The starting design is an 88-residue minibinder against a bacterial ligand-binding SRPBCC domain-containing protein.

Target sequence: MIDLRVESRLAAAPDALWQHATSMAGVNFELMPLVRMTHPSDRARLPDAGELPDGVLFRSWLLAFGVLPFDRHALCLRRVGPGMRFDEDSTSWLQRRWIHHRRVEPVAGGARVIDELRIEPRLRIAAPLVRVLVAQLFDHRHRRLRQRFGALTG

Starting design: GFARRMTREEFYRHRPELKRMVEIFRRSLGEDDDDEEDDEEMMDFFYSNFAFFGGDADAAAAFSYLYVGSPEAMEELRELFRAIARRA

Predicted structure:
Amino acid sequence: MIDLRVESRLAAAPDALWQHATSMAGVNFELMPLVRMTHPSDRARLPDAGELPDGVLFRSWLLAFGVLPFDRHALCLRRVGPGMRFDEDSTSWLQRRWIHHRRVEPVAGGARVIDELRIEPRLRIAAPLVRVLVAQLFDHRHRRLRQRFGALTG
Amino acid sequence: GFARRMTREEFYRHRPELKRMVEIFRRSLGEDDDDEEDDEEMMDFFYSNFAFFGGDADAAAAFSYLYVGSPEAMEELRELFRAIARRA
Repeated sequence: MIDLRVESRLAAAPDALWQHATSMAGVNFELMPLVRMTHPSDRARLPDAGELPDGVLFRSWLLAFGVLPFDRHALCLRRVGPGMRFDEDSTSWLQRRWIHHRRVEPVAGGARVIDELRIEPRLRIAAPLVRVLVAQLFDHRHRRLRQRFGALTG
Repeated sequence: GFARRMTREEFYRHRPELKRMVEIFRRSLGEDDDDEEDDEEMMDFFYSNFAFFGGDADAAAAFSYLYVGSPEAMEELRELFRAIARRA
């Protein structure tokens, strides 16, 4: 099991960051140009807590550099809210388990975003490589957040 | 020869090979009869990998190991990719 945590403090209103974080356009802004996630047209935004279905919300192609499919991600959200948080517990062709918790919390001058991941690759000997790639991907996602929303230095 | 890249249409003509590849892939993922994936999506994935590796059956099969996790399954996929590549 791979465990990762990344945090950034951003000069943005927490609500603005949350609207970004719950849209597939926001997710893809963070991922590109390294990865793009496809989605159905009626899943451009994540559902609210009262609309959250049991099981898989939708299946997504993960596209390396926006073009080469390399995984099929069965996105499942266990919880949205209360507050500005979601708990993902997904599977894919490469990952037996993909647990991703994201939180947006107010801080003085803006908001902080926290990503926590627990990942079980299907091929256990790949775990050290998967750890490196996912860590780099989430470092990239947070660089994109700081580009769009501004880093908060205090 | 083998130097020309195979089109998607040419690849899809190999229906018996593709059906067997899908069976191997589904079994390796541990899915029962829950149909979570369209067979056509798996065939597109196989084409994308085959084309990405320039029609190299050995490379496409080696890449498949990431998903099937079994030397026996990988070797069977290798022979299926080789059969497709020989008909280019």

All structures and binding effects described here are model predictions, and experiments might show otherwise.

The binder's third helix lies across the target's strands. Its Glu41 forms a salt bridge with target Arg72, its Phe45 rests against target Trp61, Phe70 and Trp93, and its Ser48 and Phe52 meet target Pro69 and Leu68, respectively. Binder Phe25, Leu29, Met42 and Tyr67 also gather around Trp93, which sits in a target loop.

The first variant carries E37D. Binder Glu37, in helix 3, has no lasting contact with the target. Judged against the starting design, E37D confers improved predicted binding.

Asp37 keeps the negative charge on a shorter side chain and also stays clear of the target. Binder Tyr67 gains packing against target Phe70, but the contacts do not show how the swap would bring that about. E37D is carried forward.

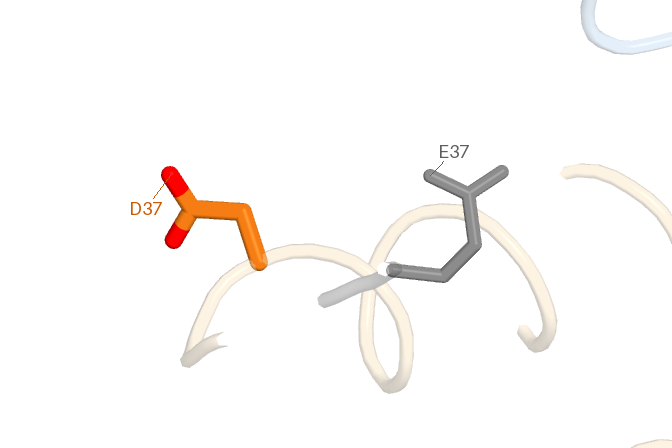
E37D, with the old binder laid onto the new pose, the old side chain gray and the new one orange; target residues, blue in close-ups, are too distant to appear. Dashes in these pictures mark polar contacts in a single prediction; only those that persist from model to model count as bonds in the text.

Next comes A51Q, at another helix 3 position that does not engage the target. When this variant's binding is modelled, the result is parity with the best design so far.

Gln51 is longer and can form hydrogen bonds, yet it finds no steady partner on the target, which probably explains the indifference. The binder keeps Ala51.

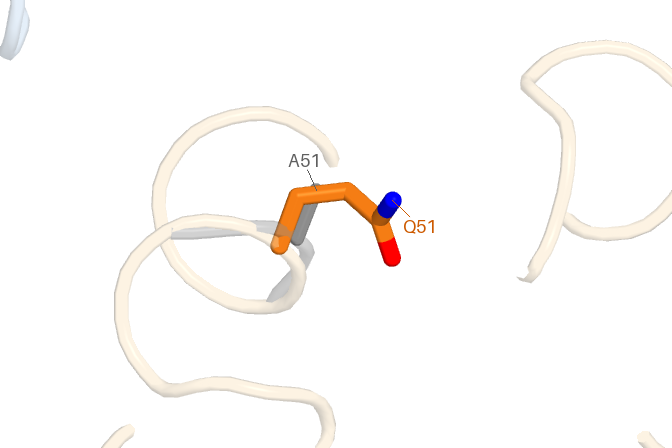
A51Q, with no target residue near enough to be shown.

In D32Q+M42H, the binder residues replaced are Asp32, in a loop and salt-bridged to target Arg122, and Met42, in helix 3 against target Trp93. With this pair, predicted binding suffers badly.

Gln32 loses the salt bridge. His42 still meets target Trp93, but binder Phe45 comes away from target Phe70. The lost charge pairing could be responsible, as could a rigid, polar ring in place of flexible methionine, and this variant cannot separate the two. Neither swap is kept.

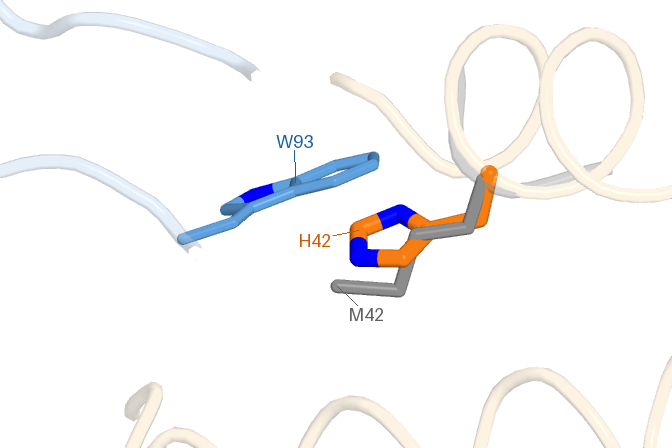
M42H beside target Trp93.

E31F+A60L changes binder Glu31, in a loop, and Ala60, in helix 4, neither of which holds a contact with the target. This variant's predicted binding outperforms that of the best design so far.

Phe31 settles against target Trp93, while Leu60 stays off the interface. The pose shifts: binder Asp38 and Glu41 form salt bridges with target Arg59, binder Asn49 hydrogen-bonds to the backbone of target Pro69, and binder Phe25 leaves target Trp93. The new aromatic pairing is a plausible source of the gain, though Leu60 could contribute through the binder's own packing. Both swaps are carried forward.

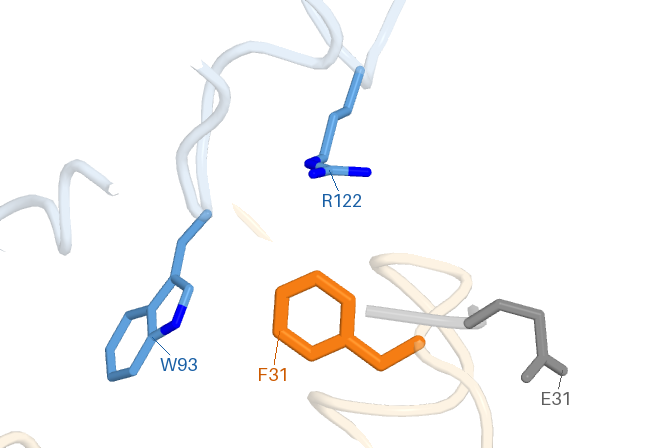
E31F with target Trp93 and Arg122.

L29V shortens a helix 2 side chain that leans on target Trp93. Predicted binding after this swap is essentially unchanged.

Val29 still reaches target Trp93, and its backbone hydrogen-bonds to target Arg122. Meanwhile, the salt bridges to target Arg59 disappear, as does the packing of binder Tyr67 against target Phe70. A smaller aliphatic residue seems adequate here, with gains and losses perhaps cancelling. Leu29 stays.

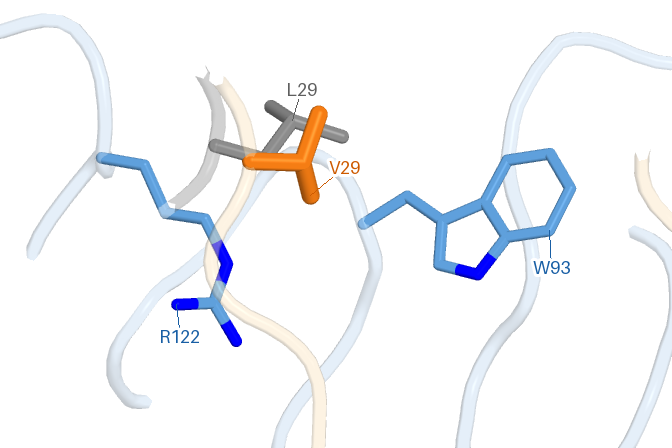
L29V with target Trp93 and Arg122.

F52W+F53Q replaces neighboring helix 3 phenylalanines that both lie against target Leu68. Judged against the best design so far, the pair confers diminished predicted binding.

Trp52 spans target Val67 and Leu68, but Gln53 lets go of the target, and binder Phe63 also loses its contact with target Leu68. This nonpolar patch may prefer a cluster of phenyl rings to a larger ring with a polar neighbor, although either swap could be the costly one. Both are dropped.

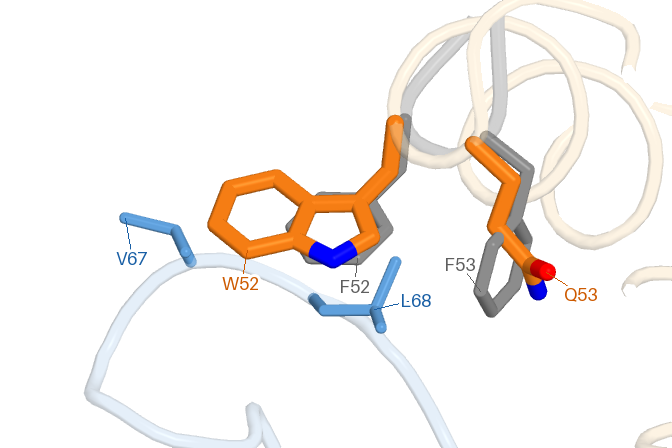
F52W+F53Q with target Val67 and Leu68.

S48A+N49T alters the part of helix 3 facing target Pro69, where binder Ser48 touches the proline and Asn49 hydrogen-bonds to its backbone. When binding is computed, the result is a gain over the best design so far.

Ala48 keeps the proline contact, while Thr49 only grazes target Leu68 and Pro69. The hydrogen bond goes, along with the links from binder Asp38 to target Arg59 and from binder Phe45 to target Phe70, so the contacts do not explain the gain. Alanine favors helices and suits a nonpolar proline ring, which may help, but neither swap can be credited alone. Both are carried forward.

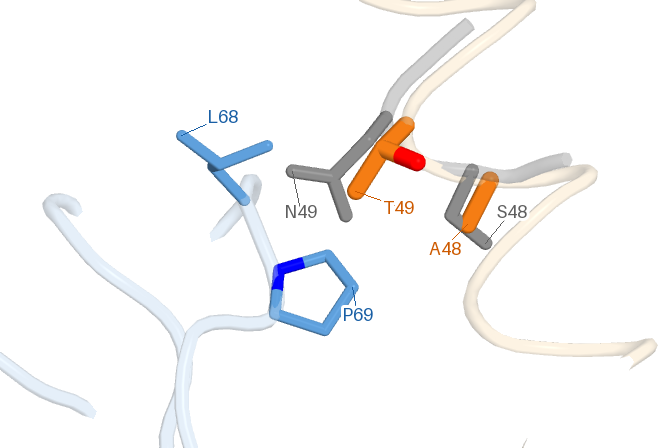
S48A+N49T with target Leu68 and Pro69.

A48G removes the methyl group that binder Ala48 presents to target Pro69. With this swap, predicted binding suffers.

Gly48 makes no stable contact with the target. Glycine also tends to loosen a helix, so the cost probably reflects lost packing, a less settled helix 3, or both. Ala48 is retained.

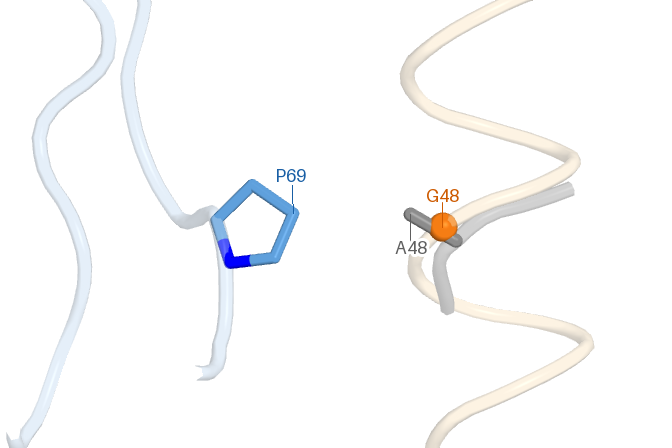
A48G beside target Pro69.

M6V+V68F involves binder Met6, in a loop, and Val68, in helix 4, both without a regular partner on the target. This variant's modelled binding falls far short of the best design so far.

Val6 remains out of contact, and the binder's new Phe68 just brushes target Leu123. Binder Leu29, Phe31 and Phe45 gain contacts with target Leu123, Arg122 and Phe70, respectively, while binder Tyr67 loses its packing against target Phe70. These changes hardly account for so large a drop; one or both swaps may disturb the binder's own fold. Neither is kept.

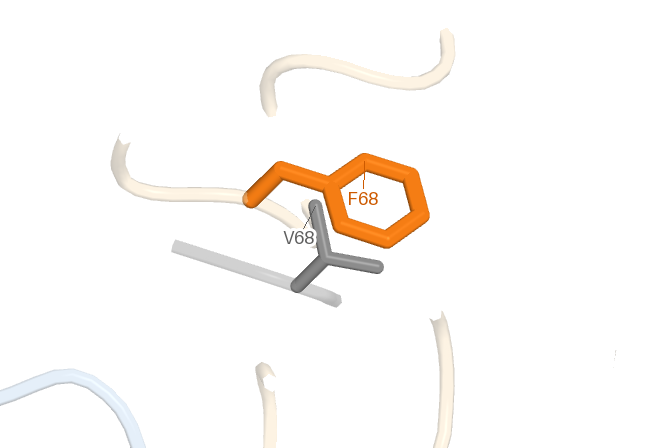
V68F, with no target residue close enough to appear.

D33E lengthens an acidic side chain in a binder loop, where Asp33 makes no sustained target contact. Predicted binding after D33E is about the same.

Glu33 does not engage the target either. With the charge preserved and no partner involved, there is presumably little for the interface to respond to. Asp33 stays.

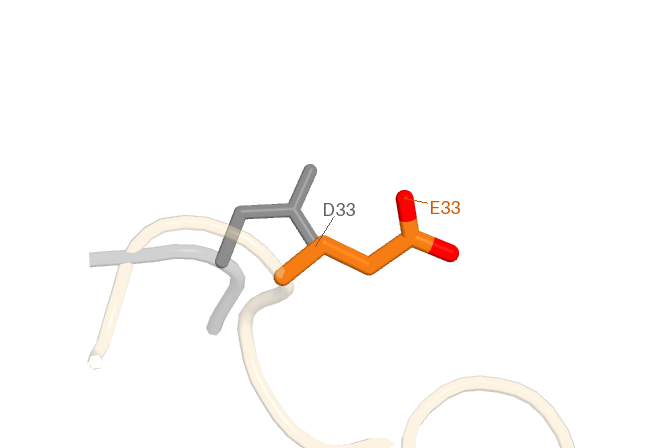
D33E, with no target residue within drawing range.

L29Y+G69V enlarges binder Leu29, which rests on target Trp93, and Gly69, a binder loop residue in glancing contact with target Leu123. Judged against the best design so far, the pair confers greatly diminished predicted binding.

The variant cannot be placed reliably on the target, so there are no new contacts to read. Tyrosine may be too bulky for its site, or valine may resist a loop shape that glycine allows. Both swaps are discarded.

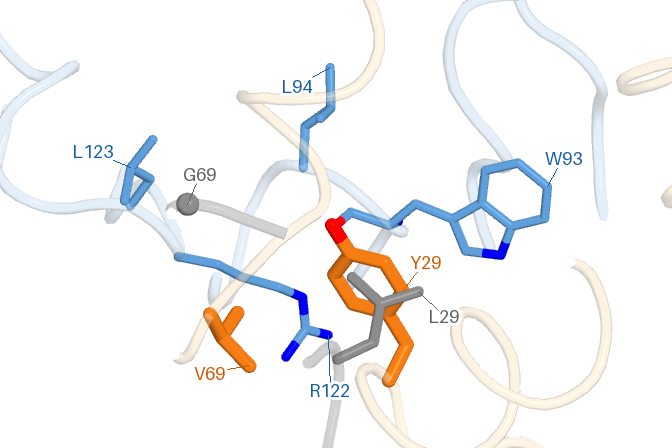
L29Y+G69V with target Trp93, Leu94, Arg122 and Leu123.

F53Y adds a hydroxyl to binder Phe53, which at this stage only skims target Leu68 from helix 3. The computed result is a loss of binding relative to the best design so far.

Tyr53 makes the same faint contact, which leaves the loss unexplained. Since glutamine here was also part of a poorer variant, one possibility is that polar groups are unwelcome beside this hydrophobic patch. Phe53 remains.

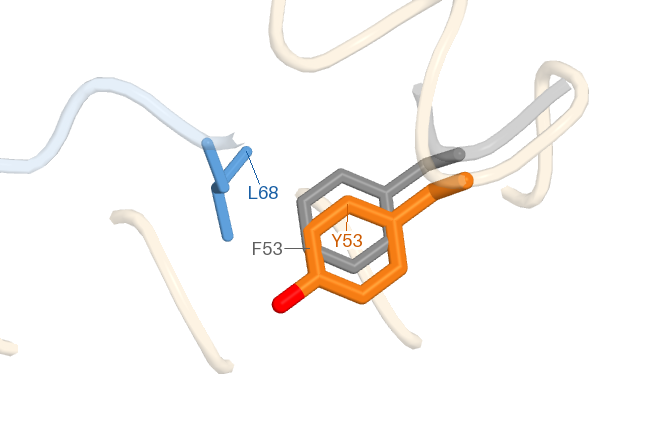
F53Y beside target Leu68.

L29Y now appears alone, again replacing the helix 2 leucine that touches target Trp93. Predicted binding suffers severely.

Tyr29 lies against target Arg122 and Leu123 and no longer meets the tryptophan. Leucine and valine both keep that contact, so the site appears to suit a compact aliphatic group better than a long aromatic one. This swap could by itself account for the poor showing of L29Y+G69V, though that does not prove G69V harmless. Leu29 is kept.

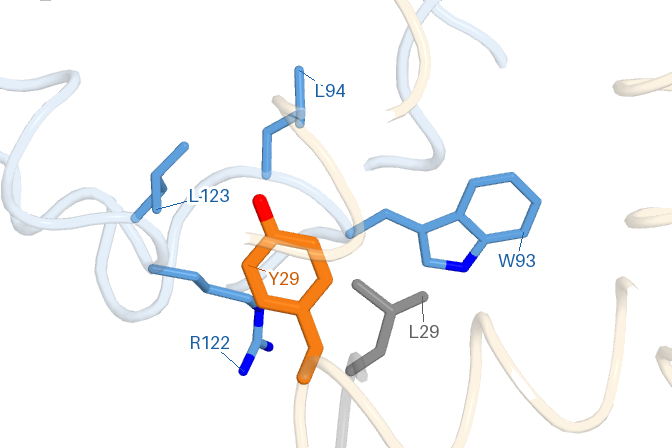
L29Y with target Trp93, Leu94, Arg122 and Leu123.

F31G+Y67E replaces two aromatic residues of the binder. Phe31 sits against target Trp93, while Tyr67, in helix 4, touches target Phe70 and Leu94 and hydrogen-bonds to the Phe70 backbone. This variant's predicted binding underperforms the best design so far by a wide margin.

No dependable bound arrangement emerges. Glycine strips a ring from beside the tryptophan, and glutamate brings a charge to a nonpolar surface. Either could be damaging, and neither is carried forward.

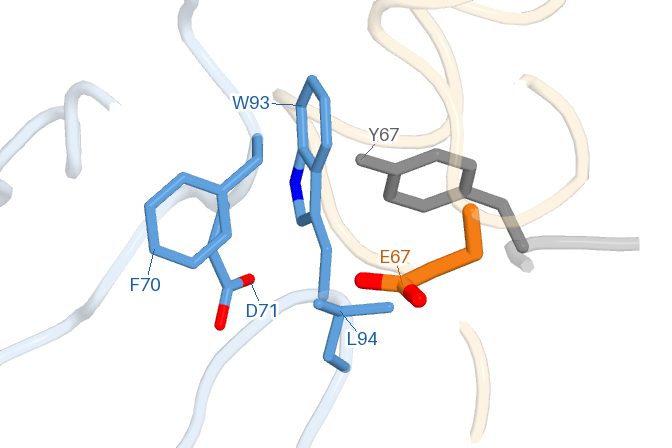
Y67E, with the variant laid onto the earlier design's pose, near target Phe70, Asp71, Trp93 and Leu94.

D38M changes binder Asp38 in helix 3, which has no persistent target contact now that its bridge to target Arg59 is gone. Predicted binding after D38M is improved.

Met38 lightly touches target Trp93, and binder Phe31 gains a contact with target Arg122. Methionine may extend the nonpolar surroundings of the tryptophan, and removing a charge from this very acidic stretch may also steady the helix. D38M is carried forward.

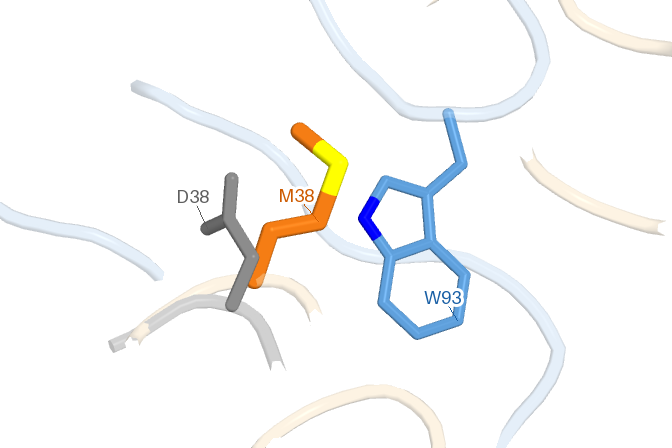
D38M beside target Trp93.

E40D+Y67F shortens binder Glu40, a helix 3 residue with no steady target partner, and takes the hydroxyl from binder Tyr67, which hydrogen-bonds to the backbone of target Phe70 and lies against Phe70 and Leu94. Judged against the best design so far, the pair confers no appreciable change in predicted binding.

Phe67 loses the hydrogen bond but preserves the ring contacts. Asp40 stays off the target, and binder Glu41 gains a contact with target Trp93. The ring therefore seems to matter more than the hydroxyl, unless E40D masks a cost. Neither swap is adopted.

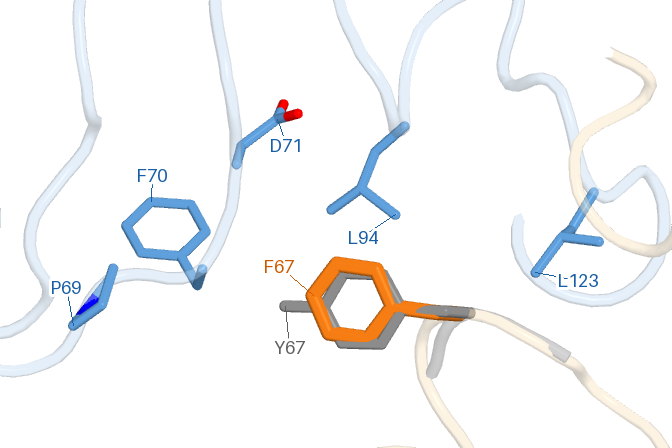
Y67F with target Pro69, Phe70, Asp71, Leu94 and Leu123.

M42V puts a short, branched side chain where binder Met42 reaches from helix 3 to target Trp93. When binding is modelled, the result is a loss relative to the best design so far.

Val42 still touches the tryptophan, but binder Phe53 and Phe63 lose their contacts with target Leu68 and Phe70, respectively. Histidine also kept the tryptophan contact in a poorer variant, so merely touching it seems insufficient. Methionine's length and flexibility may let the rest of the interface seat properly. Met42 stays.

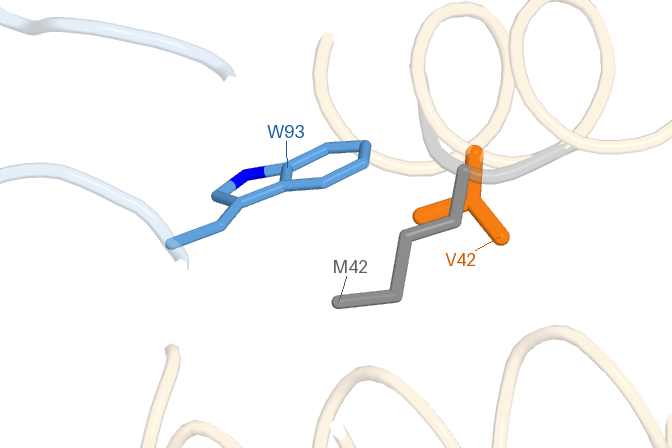
M42V beside target Trp93.

The best design overall is the one reached with D38M, which carries E31F+E37D+D38M+S48A+N49T+A60L. It is predicted to bind far better than the starting design, and its interface is modelled with confidence.

Final design: GFARRMTREEFYRHRPELKRMVEIFRRSLGFDDDDEDMDEEMMDFFYATFAFFGGDADALAAFSYLYVGSPEAMEELRELFRAIARRA

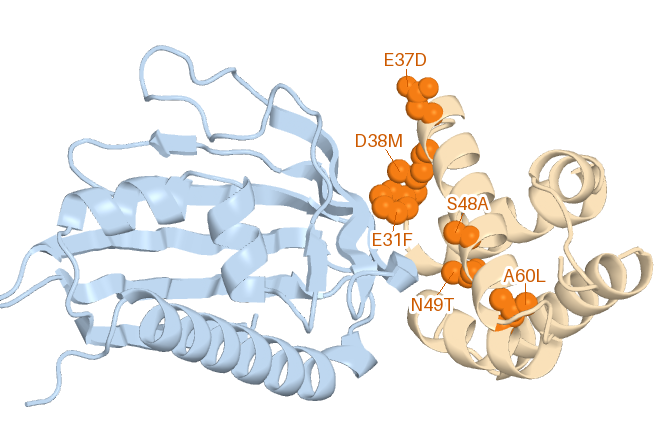
The whole final complex, with the target pale blue, the binder pale orange and the side chains that differ from the start as orange spheres.

The predictions favor a binder that covers two largely hydrophobic areas of this target. Around target Trp93, they favor a compact aliphatic residue at binder position 29, phenylalanine at 31 (introduced together with Leu60), methionine at 42, and methionine over aspartate at 38.

Along the target strand holding Leu68, Pro69 and Phe70, they favor phenylalanines at binder positions 45, 52, 53 and 63, alanine at 48 (introduced with Thr49), and tyrosine or phenylalanine at 67. Binder Phe45 also reaches target Trp61 and Trp93, and binder Glu41 pairs with target Arg72, although the roles of positions 41, 45 and 63 rest on modelled contacts alone. Hydrogen bonds to this strand's backbone appear dispensable.

The swaps to avoid, by these predictions, are tyrosine at binder position 29 or 53, valine at 42 and glycine at 48. The pairs D32Q+M42H, F52W+F53Q, M6V+V68F and F31G+Y67E are also disfavored, though the blame within each remains unresolved.